# Side-chain swaps in a nanobody against an archaeal CBS domain protein

The target was a CBS domain-containing protein from Candidatus Bathyarchaeota archaeon.

Target sequence: MSEKSGSNSKHAGGLVEEIMNRNVLTIQDSASIGEAARLMRSRGVGCLIVKRGRDLHGIVTERDLVKALADDRLDTTVGEVASKPLVTIGPKNPISEAAKILASKGIRRLPVVEGEELTGILTSTDLLRYYAKLSKYTVKNIGP

Starting nanobody, numbered sequentially along the chain: EVQLVESGGGLVQAGGSLRLSCVASGIGANVDFMAWYRQPPGNERDWVATILFELTQYADSVKGRFTVSRDNAKNTLYLQMNSLEPEDTATYYCWDIIAQIWGQGTLVTVSS

Computed backbone of the complex, before any changes:
């Protein structure tokens, strides 16, 4: 909340873990884009976190796969099309920090990691819903 | 520090249209993560619309009549208000979600 809104904040702001999607899946960087597409479809997810061995290496989205297909790159691996390096946030971080990262990096998805363990993913759509709902709760805390 | 200045308010007849502007300035200013609010006379401030990159969402009371847009080159957020009703009379504010700051507001009065 604005630093000039006066007394104690009326809404402390939420944590990433409160709004993140826990249905987040991984795929090895050596997998084909076809395998990625089938996994996304079968599991109902729009992105996968790309691993190299045990290392969280990058992220691949449906848009990345469509682009690769449009470029006639049927033999391309997930590792070749993934966005790297992976930008992450912790589950106990404020949602406002996640918003700053998404905005400053120009990205739409932010994997959530605690220690070295992938725990979820936060998207710009999740933020839109949160801030639209939060707006109704923070109406009384409007600055001058 | 980021500053927001709204403009474009005024008196308009019911059924009319008005376009509000919100110019963001200062180091790090942009209009990627923004919202519009309005405060009717004697009432609390109500949410109108939110825009996050290309995603938009509107309050039910304005859906279909109001459109949020922006011009990133000018760091300017717009609110196109069509089919205005007397109930739309309010001071309209833009809010920067990242910086968590408000503009000073611009008054819109819709006469019947």
């Amino acid at each position: 909340m604005s630093e000039k809104s006066g007394s104690n904040s009326k809404h402390a702001g939420g944590l990433v873990e409160e709004i993140m999607n826990r249905n987040v899946l991984t795929i090895q960087d050596s997998a084909s884009i076809g395998e990625a597409a089938r996994l996304m479809r079968s599991r109902g997810v729009g992105c996968l976190i790309v691993k190299r061995g045990r290392d969280l290496h990058g992220i691949v989205t449906e848009r990345d796969l469509v682009k690769a297909l449009a470029d006639d790159r049927l033999d391309t691996t997930v590792g070749e099309v993934a966005s790297k390096p992976l930008v992450t946030i912790g589950p106990k971080n404020p949602i406002s920090e996640a918003a700053k990262i998404l905005a400053s990096k120009g990205i739409r998805r932010l994997p959530v990691v605690e220690g070295e363990e992938l725990t979820g993913i936060l998207t710009s759509t999740d933020l839109l819903r949160y801030y639209a709902k939060l707006s109704k709760y923070t109406v009384k805390n409007i600055g001058p | 520090e980021v500053q927001l200045v709204e403009s474009g308010g005024g008196l308009v007849q019911a059924g009319g249209s008005l376009r509000l502007s919100c110019v963001a300035s200062g180091i790090g200013a942009n209009v990627d993560f923004m919202a519009w609010y309005r405060q009717p006379p004697g009432n609390e401030r109500d949410w109108v619309a939110t825009i996050l990159f290309e995603l938009t969402q509107y309050a039910d009371s304005v859906k279909g009549r109001f459109t949020v847009s922006r011009d990133n080159a000018k760091n300017t957020l717009y609110l196109q208000m069509n089919s205005l009703e007397p109930e739309d009379t309010a001071t309209y504010y833009c809010w920067d979600i990242i910086a968590q700051i408000w503009g000073q507001g611009t008054l819109v009065t819709v006469s019947s």

All structures and outcomes here are a structural model's predictions, unverified by experiment.

## Phe53Ser + Ile97Gly

The Phe53Ser + Ile97Gly variant was predicted to bind worse than the starting design. The swaps stripped hydrophobic bulk from the binder's CDR2 and CDR3 loops. Neither design docked convincingly, so no contact could be blamed, and the start remained the running best.

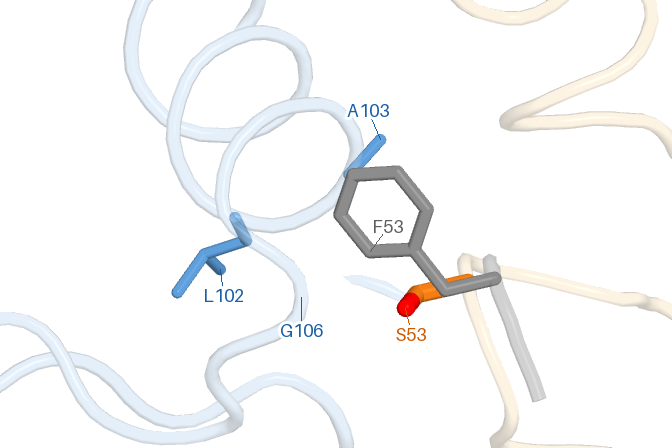
Phe53Ser with target Leu102, Ala103 and Gly106, the old binder overlaid on the new pose (old side chain gray, new orange, target residues blue). Each close-up shows one of several predicted models, with close polar atoms joined by dashes; the text counts only contacts that most of the models share.

## Leu52Asp + Phe53Val

With Leu52Asp + Phe53Val, computed affinity fell. CDR2 gained a charge and lost a ring, but the binder's placement stayed uncertain and the pair was dropped.

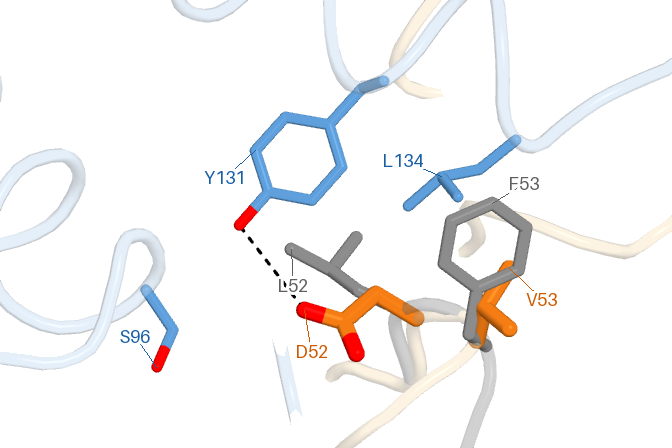
Leu52Asp + Phe53Val with target Ser96, Tyr131 and Leu134, the old binder overlaid on the new pose.

## Phe33Leu + Thr56Leu

After Phe33Leu + Thr56Leu, the modelled hold was looser than the running best's. Leucine replaced an aromatic in CDR1 and a small polar residue in CDR2, with no trustworthy contacts to explain the loss.

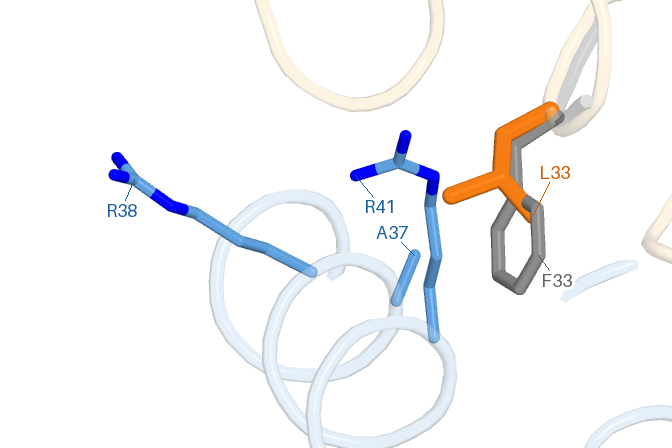
Phe33Leu with target Ala37, Arg38 and Arg41, the old binder overlaid on the new pose.

## Thr50Phe + Thr56Ile

Thr50Phe + Thr56Ile gave worse predicted binding. Trading two CDR2 hydroxyls for greasier side chains did not settle the binder on the target, and the start was kept.

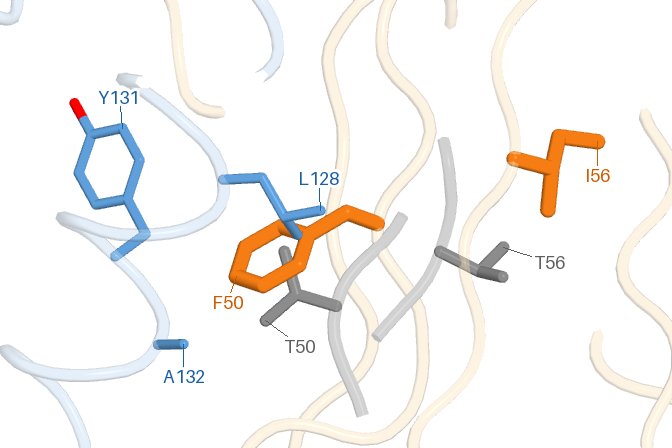
Thr50Phe + Thr56Ile with target Leu128, Tyr131 and Ala132.

## Phe53Tyr + Leu55Asn

Phe53Tyr + Leu55Asn lowered the expected affinity. Both swaps offered CDR2 new hydrogen-bonding groups, but no reliable partners emerged.

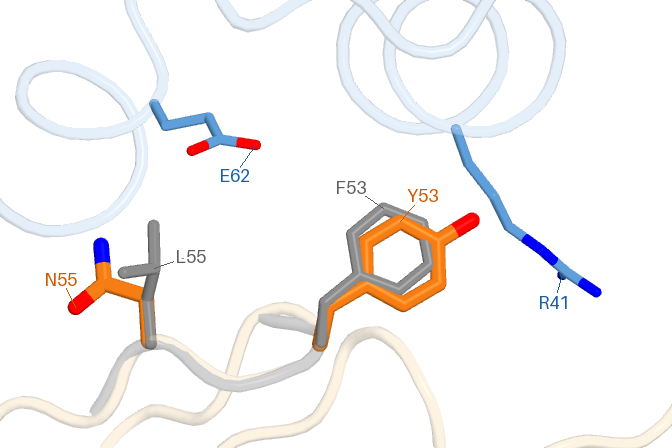
Phe53Tyr + Leu55Asn with target Arg41 and Glu62, the old binder overlaid on the new pose.

## Thr50Ile + Leu55Ile

Carrying Thr50Ile + Leu55Ile, the binder was predicted to grip more loosely than the start. One CDR2 swap removed a hydroxyl and the other moved a branch toward the backbone, leaving the docking unresolved.

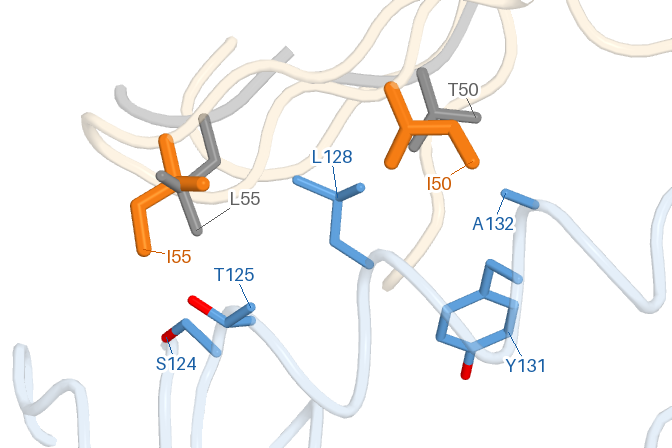
Thr50Ile + Leu55Ile with target Ser124, Thr125, Leu128, Tyr131 and Ala132.

## Thr50His + Leu55Pro

The Thr50His + Leu55Pro variant bound worse in the model. Histidine added a polar ring and proline restricted the CDR2 backbone, though without a credible complex the cause stayed open.

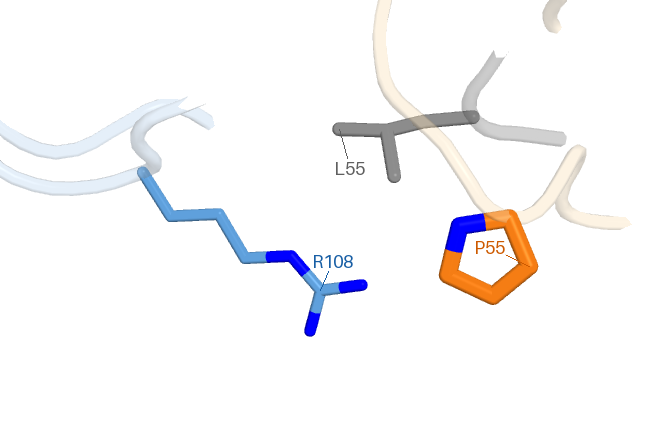
Leu55Pro with target Arg108, the old binder overlaid on the new pose.

## Ile97Leu + Ile98Met

Through Ile97Leu + Ile98Met, predicted affinity dropped. CDR3 stayed hydrophobic while becoming more flexible, and the binder still found no definite site.

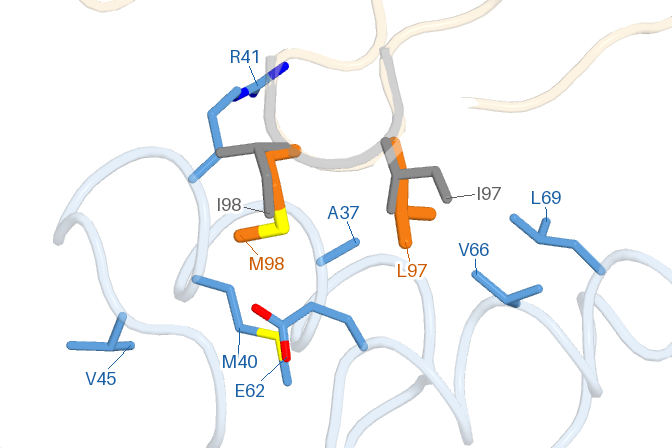
Ile97Leu + Ile98Met with target Met40, Arg41, Val45, Val66 and Leu69, the old binder overlaid on the new pose.

## Thr50Gln + Glu54Gln

After Thr50Gln + Glu54Gln, the computed grip was weaker than the running best's. CDR2 gained two amides and lost a negative charge, in a complex too uncertain to interpret.

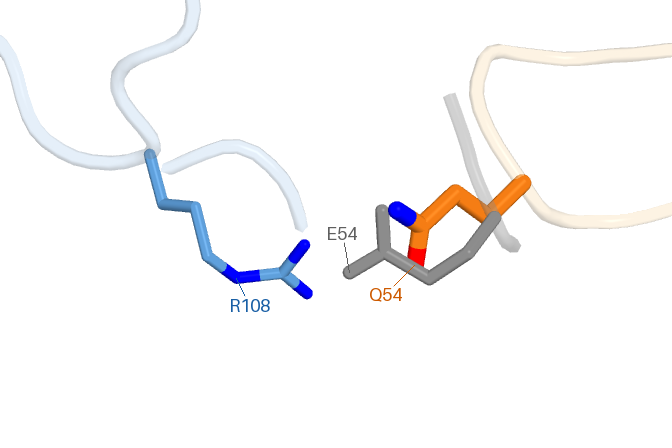
Glu54Gln with target Arg108.

## Phe33Trp + Ile97Met

Phe33Trp + Ile97Met was expected to bind less well. A larger ring in CDR1 and a suppler chain in CDR3 yielded no dependable interface.

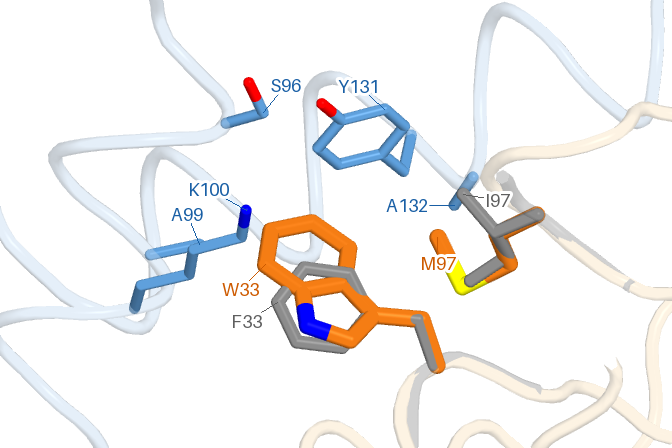
Phe33Trp + Ile97Met with target Ala99, Lys100, Tyr131 and Ala132, the old binder overlaid on the new pose.

## Phe53Leu + Thr56Phe

With Phe53Leu + Thr56Phe, modelled affinity declined. In effect the ring moved along CDR2, again without a believable placement. The unaltered start was still the running best.

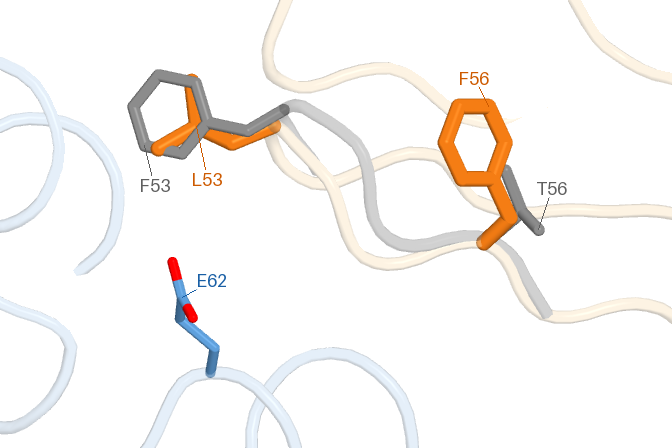
Phe53Leu + Thr56Phe with target Glu62, the old binder overlaid on the new pose.

## Leu52Ile + Gln57Ile

After Leu52Ile + Gln57Ile, the binder was predicted to hold on far more tightly, and this became the running best. A defined pose appeared, with CDR2 against a target helix. Binder Ile52 rested on target Leu127 and Leu128, while binder Ile57 met Leu128 and Ala132.

That stretch of helix is nonpolar, so replacing glutamine's amide with hydrocarbon plausibly made it easier to bury. Isoleucine at 52 may also have fitted the leucines more closely. The swaps arrived together, so neither could take the credit alone.

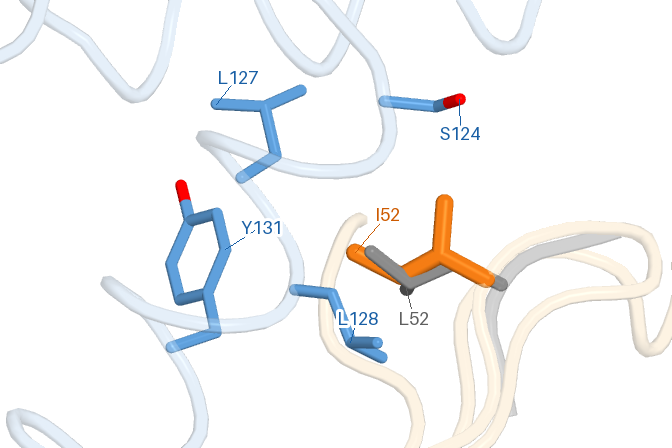
Leu52Ile with target Ser124, Leu127, Leu128 and Tyr131.

## Leu55Ile + Ile97Thr

The Leu55Ile + Ile97Thr variant was predicted to bind far worse and was discarded. In the running best, binder Leu55 lay against target Ser124 and Thr125, and binder Ile97 against Tyr131. With the swaps, the defined pose was lost. Threonine may have offered too little nonpolar surface to the tyrosine ring, or isoleucine's branch may have sat badly at 55.

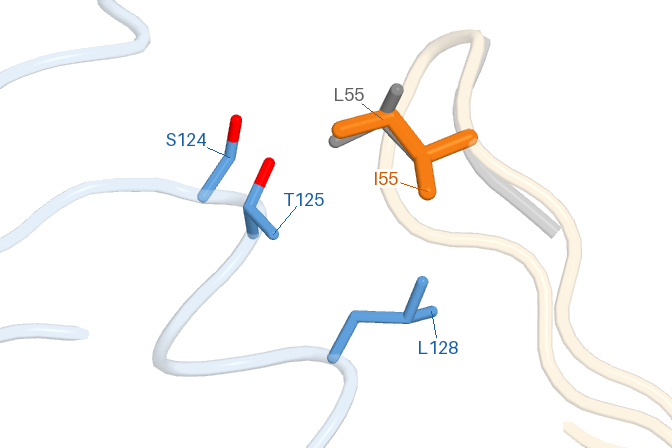
Leu55Ile with target Ser124, Thr125 and Leu128, the variant overlaid on the earlier pose.

## Phe33Val + Phe53His

Phe33Val + Phe53His cut the computed affinity sharply, so the running best stood. Binder Phe33 had covered a helical patch of target Ala99, Leu102, Ala103 and Leu127, while binder Phe53 leaned on loop residues Gly106 and Arg108. The variant could no longer be placed reliably. Valine was probably too short to span the patch, and the smaller, polar histidine may have made a poorer lid for the loop.

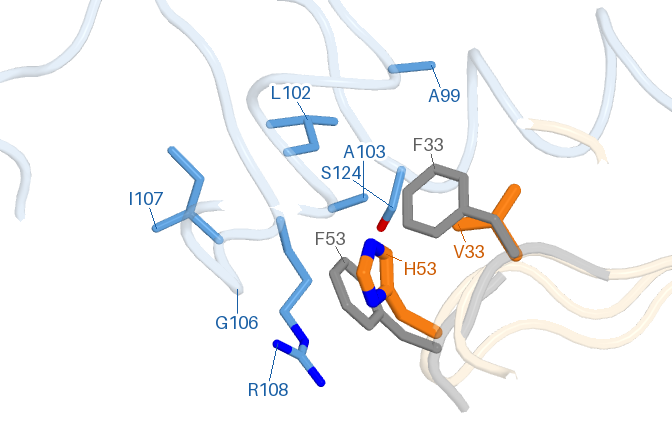
Phe33Val + Phe53His with target Ala99, Leu102, Ala103, Gly106 and Arg108, the variant overlaid on the earlier pose.

## Glu54Asp + Leu55Glu

After Glu54Asp + Leu55Glu, the modelled hold was tighter, and the variant became the running best. Binder Asp54 kept the salt bridge that Glu54 had made with target Arg108. Binder Glu55 exchanged leucine's nonpolar contact with target Ser124 and Thr125 for a hydrogen bond to Thr125, and binder Phe53 now reached Ser124.

A carboxylate would seem to suit this hydroxyl-bearing spot better than leucine, and the shorter aspartate may have held the salt bridge with less flexibility. Their separate contributions were not tested.

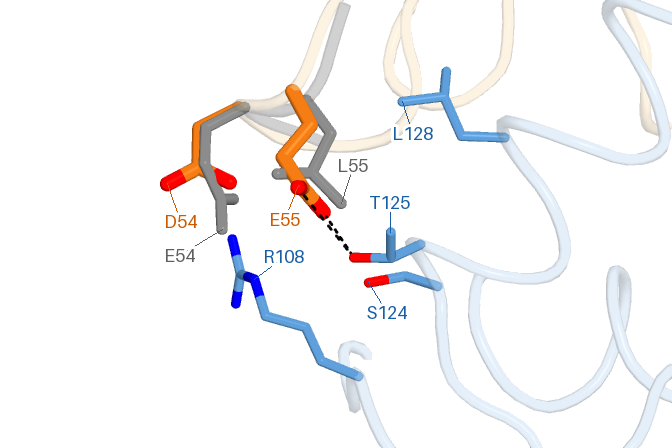
Glu54Asp + Leu55Glu with target Arg108, Ser124, Thr125 and Leu128.

## Phe33Val + Glu55Ser

Phe33Val + Glu55Ser gave far worse predicted binding and was not kept. Binder Phe33 had sat over target Ala99, Leu102 and Ala103, with binder Glu55 hydrogen-bonded to Thr125; afterward the docking was indeterminate. Serine may have been too short to reach the threonine. Both variants carrying Val33 lost the pose, which suggested that the ring mattered, although each included a second swap.

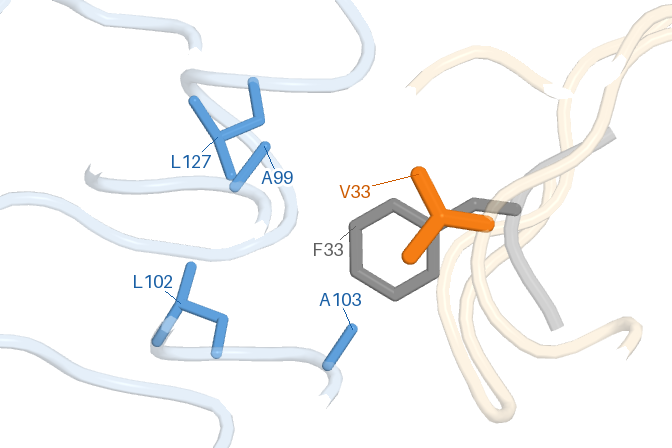
Phe33Val with target Ala99, Leu102, Ala103 and Leu127.

## Thr50Ile + Ile52Leu

With Thr50Ile + Ile52Leu, expected affinity fell steeply, and the running best was retained. Binder Thr50 had touched target Leu128, and binder Ile52 both Leu127 and Leu128. The pose dissolved even though binder Ile57 remained. Restoring leucine may have spoiled a shape-specific fit at 52, or the larger isoleucine at 50 may have crowded the helix.

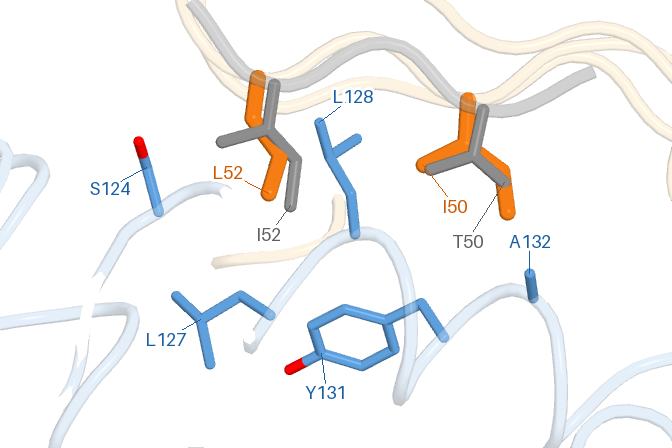
Thr50Ile + Ile52Leu with target Ser124, Leu127, Leu128, Tyr131 and Ala132.

## The resulting design

The best design overall carried Leu52Ile + Glu54Asp + Leu55Glu + Gln57Ile, all in CDR2. It was predicted to bind far better than the start, with moderate confidence in the interface.

Final sequence: EVQLVESGGGLVQAGGSLRLSCVASGIGANVDFMAWYRQPPGNERDWVATIIFDETIYADSVKGRFTVSRDNAKNTLYLQMNSLEPEDTATYYCWDIIAQIWGQGTLVTVSS

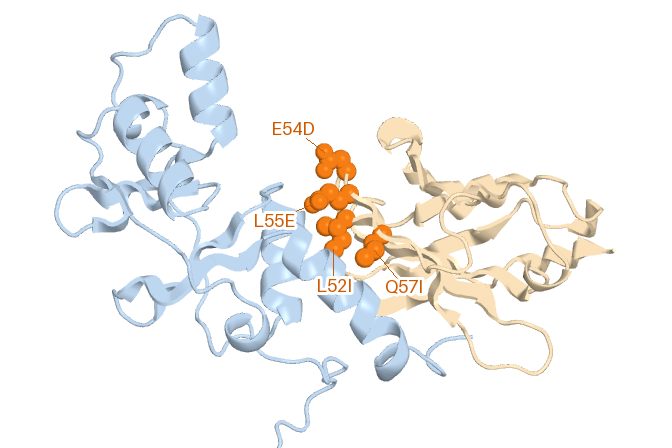
The final complex, with the target pale blue, the binder pale orange and the changed side chains as orange spheres.

## What this target wants from a binder

The predictions favored a nonpolar core against the target's helices: isoleucines at binder 52 and 57 around target Leu127, Leu128 and Ala132, a small Thr50 beside Leu128, and Phe33 over Ala99, Leu102 and Ala103. In CDR3, hydrophobic Trp95 and Ile97 met target Tyr131, and Ile98 met Ala99, Lys100 and Ala103. At the more polar edge, the model favored binder Phe53 against target Gly106 to Arg108 and Ser124, an acid at 54 for Arg108, and glutamate at 55 for Thr125.

The binder's framework also took part, though it was never varied. Tyr37 hydrogen-bonded to target Ser135, Trp47 lay against Ala132 and Ser135, Glu44 formed a salt bridge with Lys140, and Tyr93 and Trp102 met the target's C-terminal tail.

The predictions argued against shrinking binder Phe33, replacing Phe53 or Ile97, enlarging Thr50, returning to leucine at 52 or shortening Glu55 to serine. Every swap was tested in a pair, so these cautions remained inferences about the individual positions.